# Side-chain requirements of a nanobody interface with a putative sigma factor regulator

The nanobody covered a largely helical surface of a putative sigma factor regulator from Actinomycetes, where exposed hydrophobic side chains lay beside an acidic patch.

Target sequence: MVSTEAVADPFVHPALFYRDDEDYLAGTLPFVLDGLRAAEPVAVAVPGANLRLLRTALGRDGERVRFLDMAEAGRNPGRIIPTVLRDFADRHPGGRVRIIGEPVWAGRTAAEYGPCVQHEALINLAFTGRAVTILCPYDTGGLDTDALADAWLTHPVVIEDGR

Starting nanobody: EVQLVESGGGLVQPGGSLRLSCAASGVDISNRSFGWFRQAPGKGREFVATHEIYSTIGRTNYADSVKGRFTISRDNAGNSVYLQMNSLRAEDTAVYYCLFHNFYSDPDEDGRRYWGQGTQVTVSS

The predicted pose of the binder on its target:
Amino acid sequence: MVSTEAVADPFVHPALFYRDDEDYLAGTLPFVLDGLRAAEPVAVAVPGANLRLLRTALGRDGERVRFLDMAEAGRNPGRIIPTVLRDFADRHPGGRVRIIGEPVWAGRTAAEYGPCVQHEALINLAFTGRAVTILCPYDTGGLDTDALADAWLTHPVVIEDGR
Amino acid sequence: EVQLVESGGGLVQPGGSLRLSCAASGVDISNRSFGWFRQAPGKGREFVATHEIYSTIGRTNYADSVKGRFTISRDNAGNSVYLQMNSLRAEDTAVYYCLFHNFYSDPDEDGRRYWGQGTQVTVSS
Repeated sequence: MVSTEAVADPFVHPALFYRDDEDYLAGTLPFVLDGLRAAEPVAVAVPGANLRLLRTALGRDGERVRFLDMAEAGRNPGRIIPTVLRDFADRHPGGRVRIIGEPVWAGRTAAEYGPCVQHEALINLAFTGRAVTILCPYDTGGLDTDALADAWLTHPVVIEDGR
Repeated sequence: EVQLVESGGGLVQPGGSLRLSCAASGVDISNRSFGWFRQAPGKGREFVATHEIYSTIGRTNYADSVKGRFTISRDNAGNSVYLQMNSLRAEDTAVYYCLFHNFYSDPDEDGRRYWGQGTQVTVSS
């Protein structure tokens, strides 16, 4: 059998490239529901419109999910890792934790963008060896070529068009 | 001053091979992720291959359309990156761009992207 390099680091950091609400839900709903089914803690920190979309789609299942609006929780990009991501993961030390984190969206200012992409790269170091899965959505319709290229450079796996 | 010098593009028949090079000066590539992207006429720029270094194991990723045919590599001593393209097809025709980015630099230093100016690859009988 071929090498098991994936087992060497339990941290998983995929990007989800989505074009519209259908792609967004196709990638995010199974991620959340699979986590809930496996009794894994789930957090969702995404901008308000996508937060409402996913919360509505989850219905009562959303009662078991921690939701944060990234436009609020991530106003200072430098605090996303400690106050959103690590705080949630550290509260659940007994197993795998699932997080959807969307810190990069078309509404970010140029001044905010640099720190945001730095944090996407730093996540890979901050969570090395941790049983954490962080799925990072990127809006291919709203983000420019540079932002999407940066996503490819900071994520080992990219899921396109919902799958 | 950063300079990226791309070479190795050209005209090649289907099934042929090319090796693209991107030599960097004014920046040390040893601690940077890099990638190759391409843009066909009338289309947006698309991912070809990347090597990210932000995890302890580093990862190389290829677009599904090029897996098994293209290989990226890095020569830190020569401050260069390469794209070996085998079994070329007409659909591989595009301008190919190399990319470097240092995401760990101080935000006040403006963690800059460096794109090459592109090299044309044309696959035609």

Residues are numbered sequentially along each chain, without an antibody numbering scheme. In the starting design, which was the first lead, CDR3 lay against target Val117 to Leu125 and the acidic Asp146 and Asp150, while CDR2 and the framework covered target Trp152 to Pro156. All structures and outcomes here were computed with a structural model and remain plausible but untested predictions.

## 1. His101→Met

Binder His101, in CDR3, rested against target Val117. With methionine there, predicted affinity was lower and the design was set aside. No reliable pose emerged, so the cause was uncertain, although a flexible chain may have substituted poorly for the polar ring.

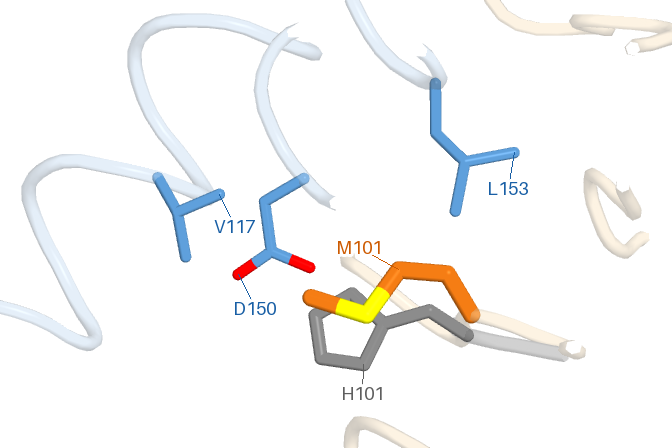
His101→Met near target Val117, Asp150 and Leu153, with the old side chain gray, the new one orange and target residues blue. These views use one predicted model apiece and draw its polar contacts as dashes; a bond that most other predictions lack is treated as absent in the text.

## 2. Gly35→Trp

Binder Gly35, in CDR1, only grazed target Leu153. The tryptophan design ranked worse than the current lead and could not be placed with confidence. The indole probably needed more room than this site offered.

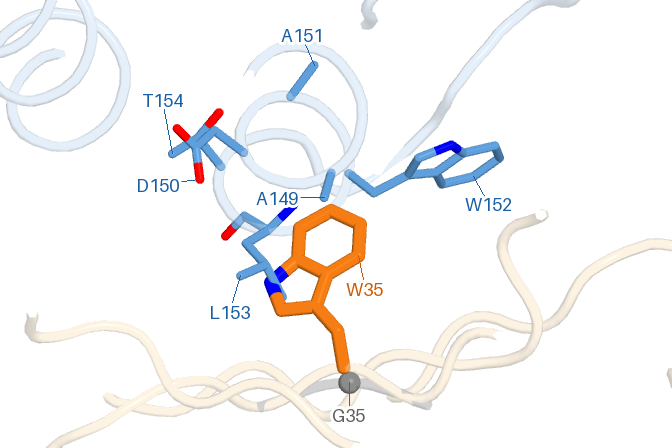
Gly35→Trp, superimposed on the earlier pose, beside target Ala149 to Thr154.

## 3. His101→Ser

Serine replaced the binder histidine that contacted target Val117. This mutation was predicted to diminish binding and was dropped. The pose was uncertain, but serine may have been too short to stand in for the ring.

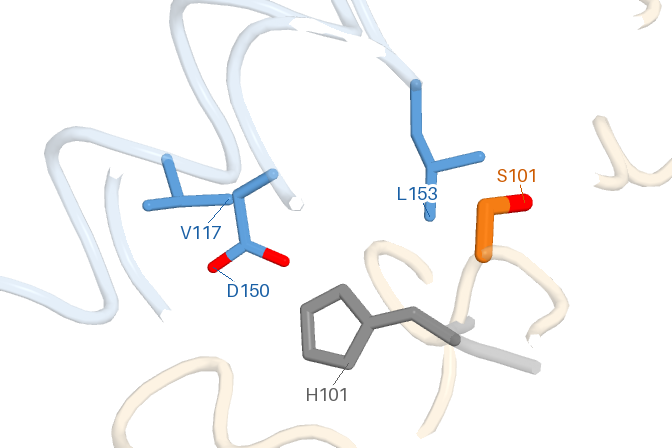
His101→Ser near target Val117, Asp150 and Leu153.

## 4. Ser55→Gly

Binder Ser55, in CDR2, made marginal contact with target Asn124. The glycine design ranked about level with the current lead, which was retained. Glycine made no stable contact, and binder Ser33 and Thr50 lost their packing on target Leu153 and Trp152, respectively. The serine side chain apparently contributed little.

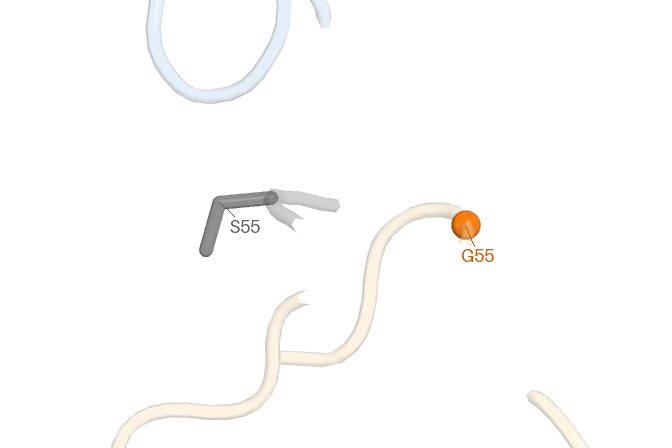
Ser55→Gly, with the old binder superimposed on the new pose and no target residue near enough to draw.

## 5. Arg113→Leu

Binder Arg113, in CDR3, packed against target Asp146 and Asp150 and formed salt bridges with both. The leucine design was inferior by the score and was discarded. Its pose was unresolved, but removing a positive charge from beside the carboxylates was a likely cause.

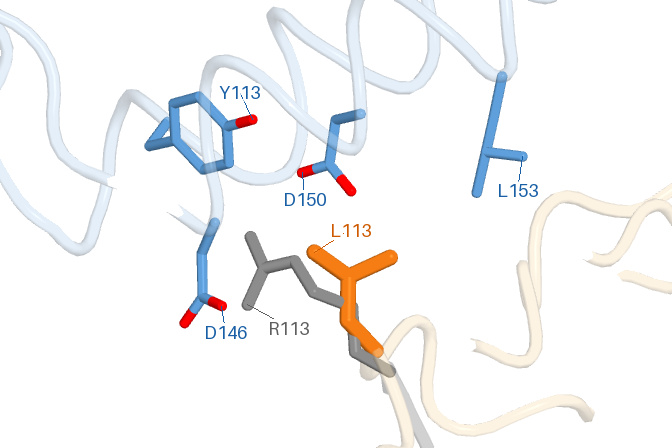
Binder Arg113→Leu, overlaid on the earlier pose, near target Tyr113, Asp146, Asp150 and Leu153.

## 6. Leu99→Pro

Binder Leu99, at the base of CDR3, made hydrophobic contact with target Leu153. Proline lowered predicted affinity and was not kept. No dependable pose was found; proline may have both shortened the side chain's reach and disturbed the strand supporting the loop.

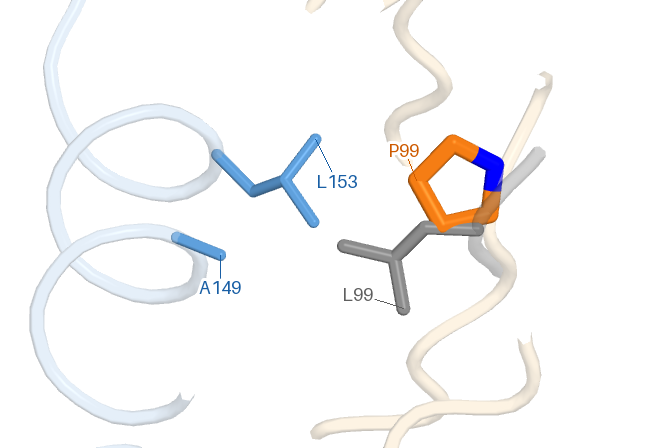
Leu99→Pro beside target Ala149 and Leu153.

## 7. Glu52→Gln

Binder Glu52, in CDR2, lay in loose contact with target Asn124, Leu153 and Pro156. With glutamine, predicted affinity was far higher, and this design became the current lead.

Gln52 hydrogen-bonded to the backbone of target Trp152 and His155. Binder Tyr54 gained contact with target Pro156, while binder Ser33 lost target Leu153. The amide can donate hydrogen bonds to backbone carbonyls, which a charged carboxylate cannot, and it probably also cost less to bury.

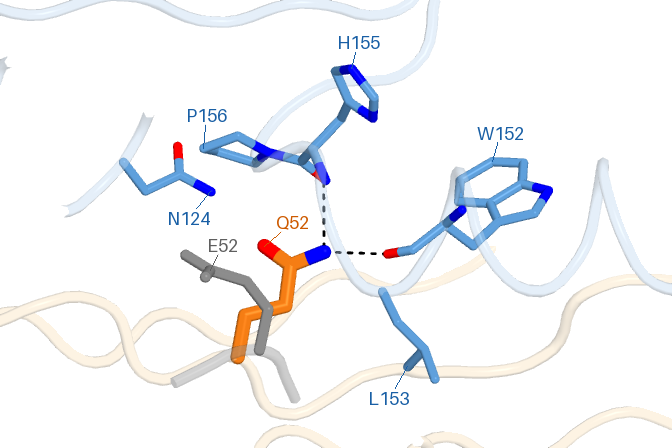
Glu52→Gln among target Asn124, Trp152, Leu153, His155 and Pro156.

## 8. His101→Met with Gln52 present

In the current lead, binder His101 touched target Val117 and Asp150. The methionine design ranked worse and was not pursued. Met101 kept these contacts and reached target Leu153, but binder Tyr104 lost target Leu122. The added packing may not have compensated for losing a rigid, polar ring beside an aspartate.

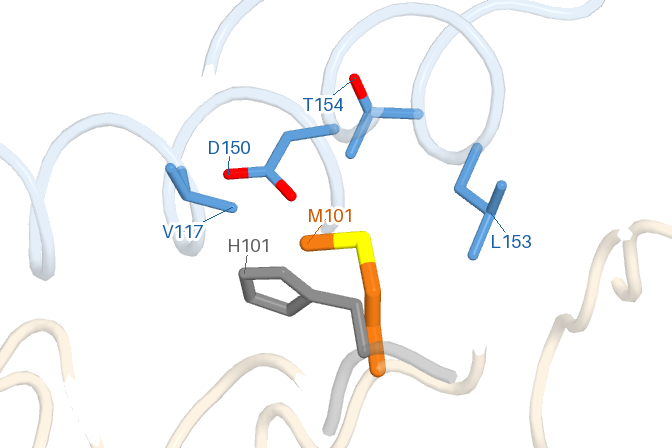
His101→Met near target Val117, Asp150, Leu153 and Thr154.

## 9. Gly111→Pro

Binder Gly111, in CDR3, brushed target Gly114. Proline left predicted affinity essentially unchanged, and the lead stood. Its ring packed against target Gly114, suggesting that the loop tolerated the restraint but gained little from this contact.

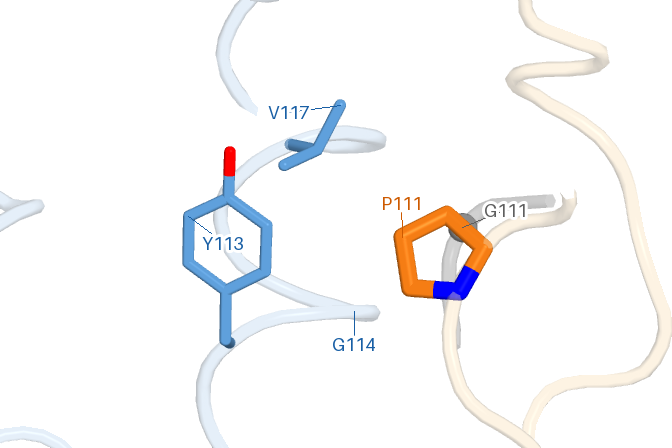
Gly111→Pro beside target Tyr113, Gly114 and Val117.

## 10. Ser55→Thr

Binder Ser55 now rested on target Thr128. The threonine design was comparable by the score and was not adopted. Thr55 only skimmed target Asp9 and Thr128, consistent with a peripheral site where small side chains were interchangeable.

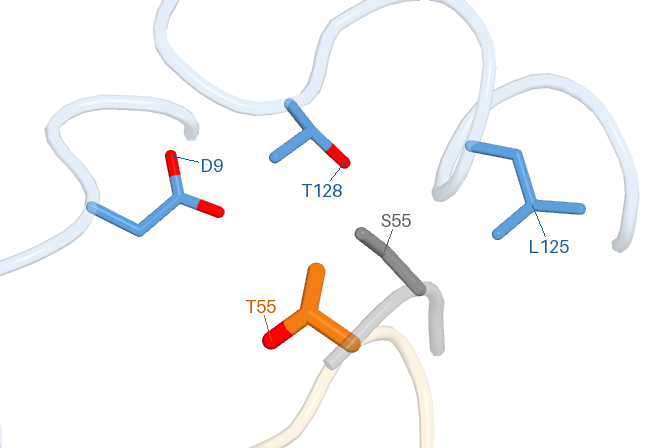
Ser55→Thr near target Asp9, Leu125 and Thr128.

## 11. Arg113→Tyr

Binder Arg113 still bridged target Asp146 and Asp150. Tyrosine was predicted to diminish binding sharply and was rejected. No credible pose was obtained. Like leucine, tyrosine is uncharged, which strengthened the inference that the acidic patch needed a cation.

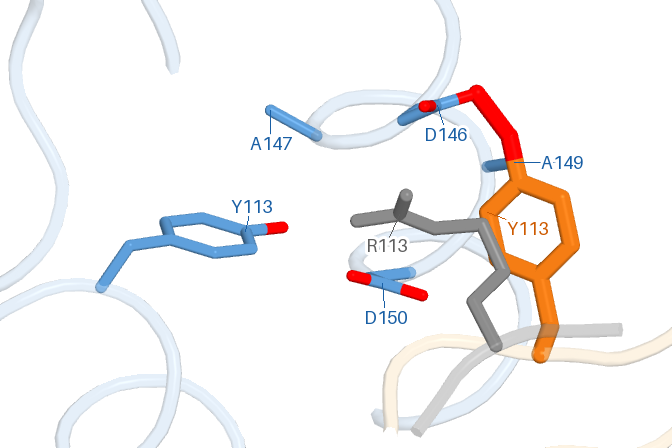
Binder Arg113→Tyr near target Tyr113, Asp146, Ala147, Ala149 and Asp150.

## 12. Gly35→Val

Valine replaced the binder glycine at the edge of target Leu153. This design ranked far worse, leaving the current lead in place, and had no well-defined pose. Together with tryptophan, it suggested that even modest bulk crowded the interface or the neighbouring binder side chains.

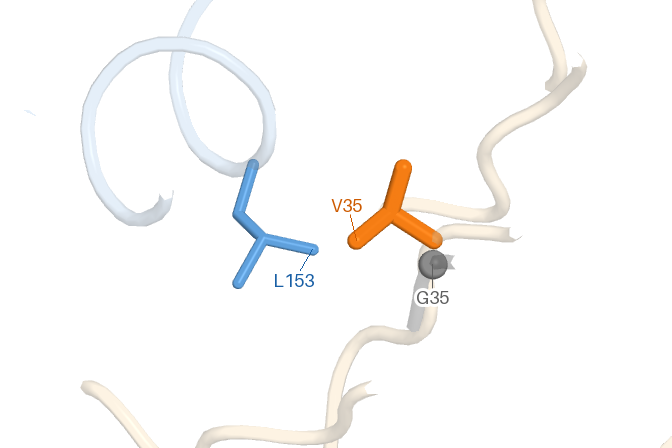
Gly35→Val beside target Leu153.

## 13. Phe103→Tyr

Binder Phe103, in CDR3, packed against target Val117, Ala121, Leu153 and Thr154, and its backbone hydrogen-bonded to target Gln118. The tyrosine design was superior by the score and became the current lead.

Tyr103 lay against only target Val117 and Gln118. Binder Phe37 and Gln52 gained packing on target Leu153, and binder His101 gained a hydrogen bond to target Asp150 while leaving Val117. Binder Tyr104 lost target Leu122. The hydroxyl may have favored a more exposed ring position, allowing neighbouring residues to settle more closely.

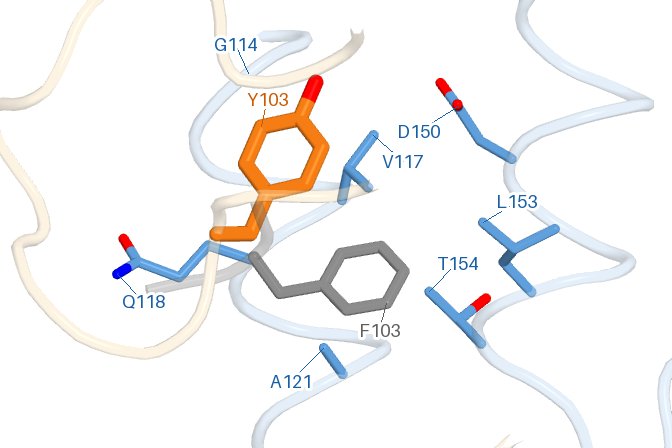
Phe103→Tyr among target Gly114, Val117, Gln118, Ala121, Asp150, Leu153 and Thr154.

## 14. Ser55→His

In the current lead, binder Ser55 lightly touched target Leu125. Predicted affinity was lower with histidine, so serine stayed. His55 packed on target Leu125 and Thr128, and binder Tyr104 gained a hydrogen bond to the backbone of target Ala121. However, binder Arg45 lost a salt bridge with target Asp146. The ring, larger than glycine or threonine, may have shifted the binder unfavorably.

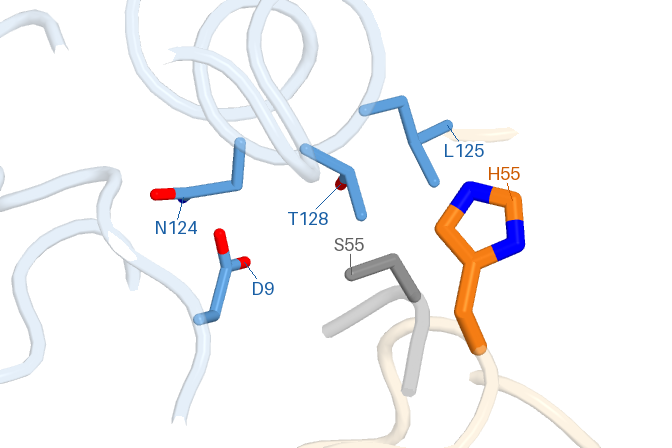
Ser55→His near target Asp9, Asn124, Leu125 and Thr128.

## 15. Ser105→Leu

Binder Ser105, in CDR3, had no persistent target contact in the current lead. Leucine was predicted to boost binding and was carried forward. It made no stable contact either, but binder Tyr104 regained target Leu122, and binder Tyr54 exchanged target Pro156 for Ala121. The benefit was presumably indirect, perhaps through loop shape; the contacts alone did not explain it.

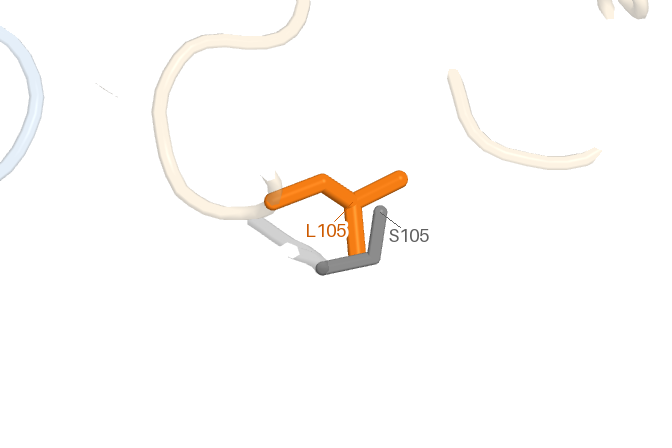
Ser105→Leu, with no target residue close enough to be shown.

## The resulting design and the target's preferences

The best design combined Glu52→Gln, Phe103→Tyr and Ser105→Leu. It ranked far better than the start, and its interface was modelled with confidence.

Final sequence: EVQLVESGGGLVQPGGSLRLSCAASGVDISNRSFGWFRQAPGKGREFVATHQIYSTIGRTNYADSVKGRFTISRDNAGNSVYLQMNSLRAEDTAVYYCLFHNYYLDPDEDGRRYWGQGTQVTVSS

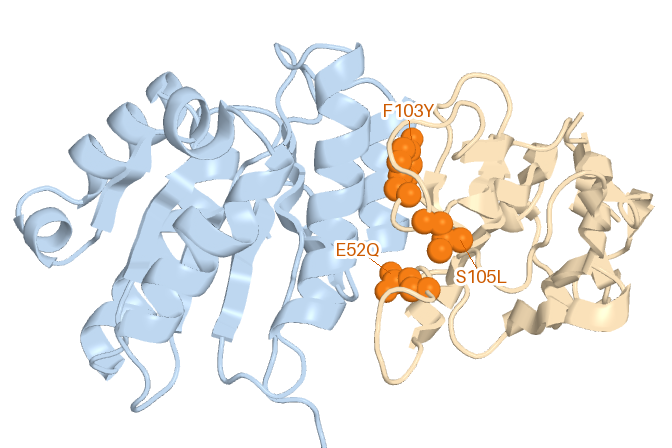
The final complex, with the target pale blue, the binder pale orange and side chains that differ from the start as orange spheres.

The predictions favored hydrophobic cover for target Trp152 and Leu153, supplied by binder Phe37, Phe47, Thr50, Tyr54 and Leu99, with a neutral amide at binder position 52 to engage the adjoining backbone. At the acidic patch, they favored binder Arg113 for its charge and His101 for its polar ring, while binder Trp115 also hydrogen-bonded to target Asp146. Along target Gly114 to Leu122, they favored tyrosine at binder position 103, beside Tyr104 and supported indirectly by Leu105.

On the binder, positions 55 and 111 tolerated the small residues and the proline tried there, respectively. The predictions argued against bulk at 35, a carboxylate at 52, histidine at 55, proline at 99, methionine or serine at 101, and uncharged replacements at 113.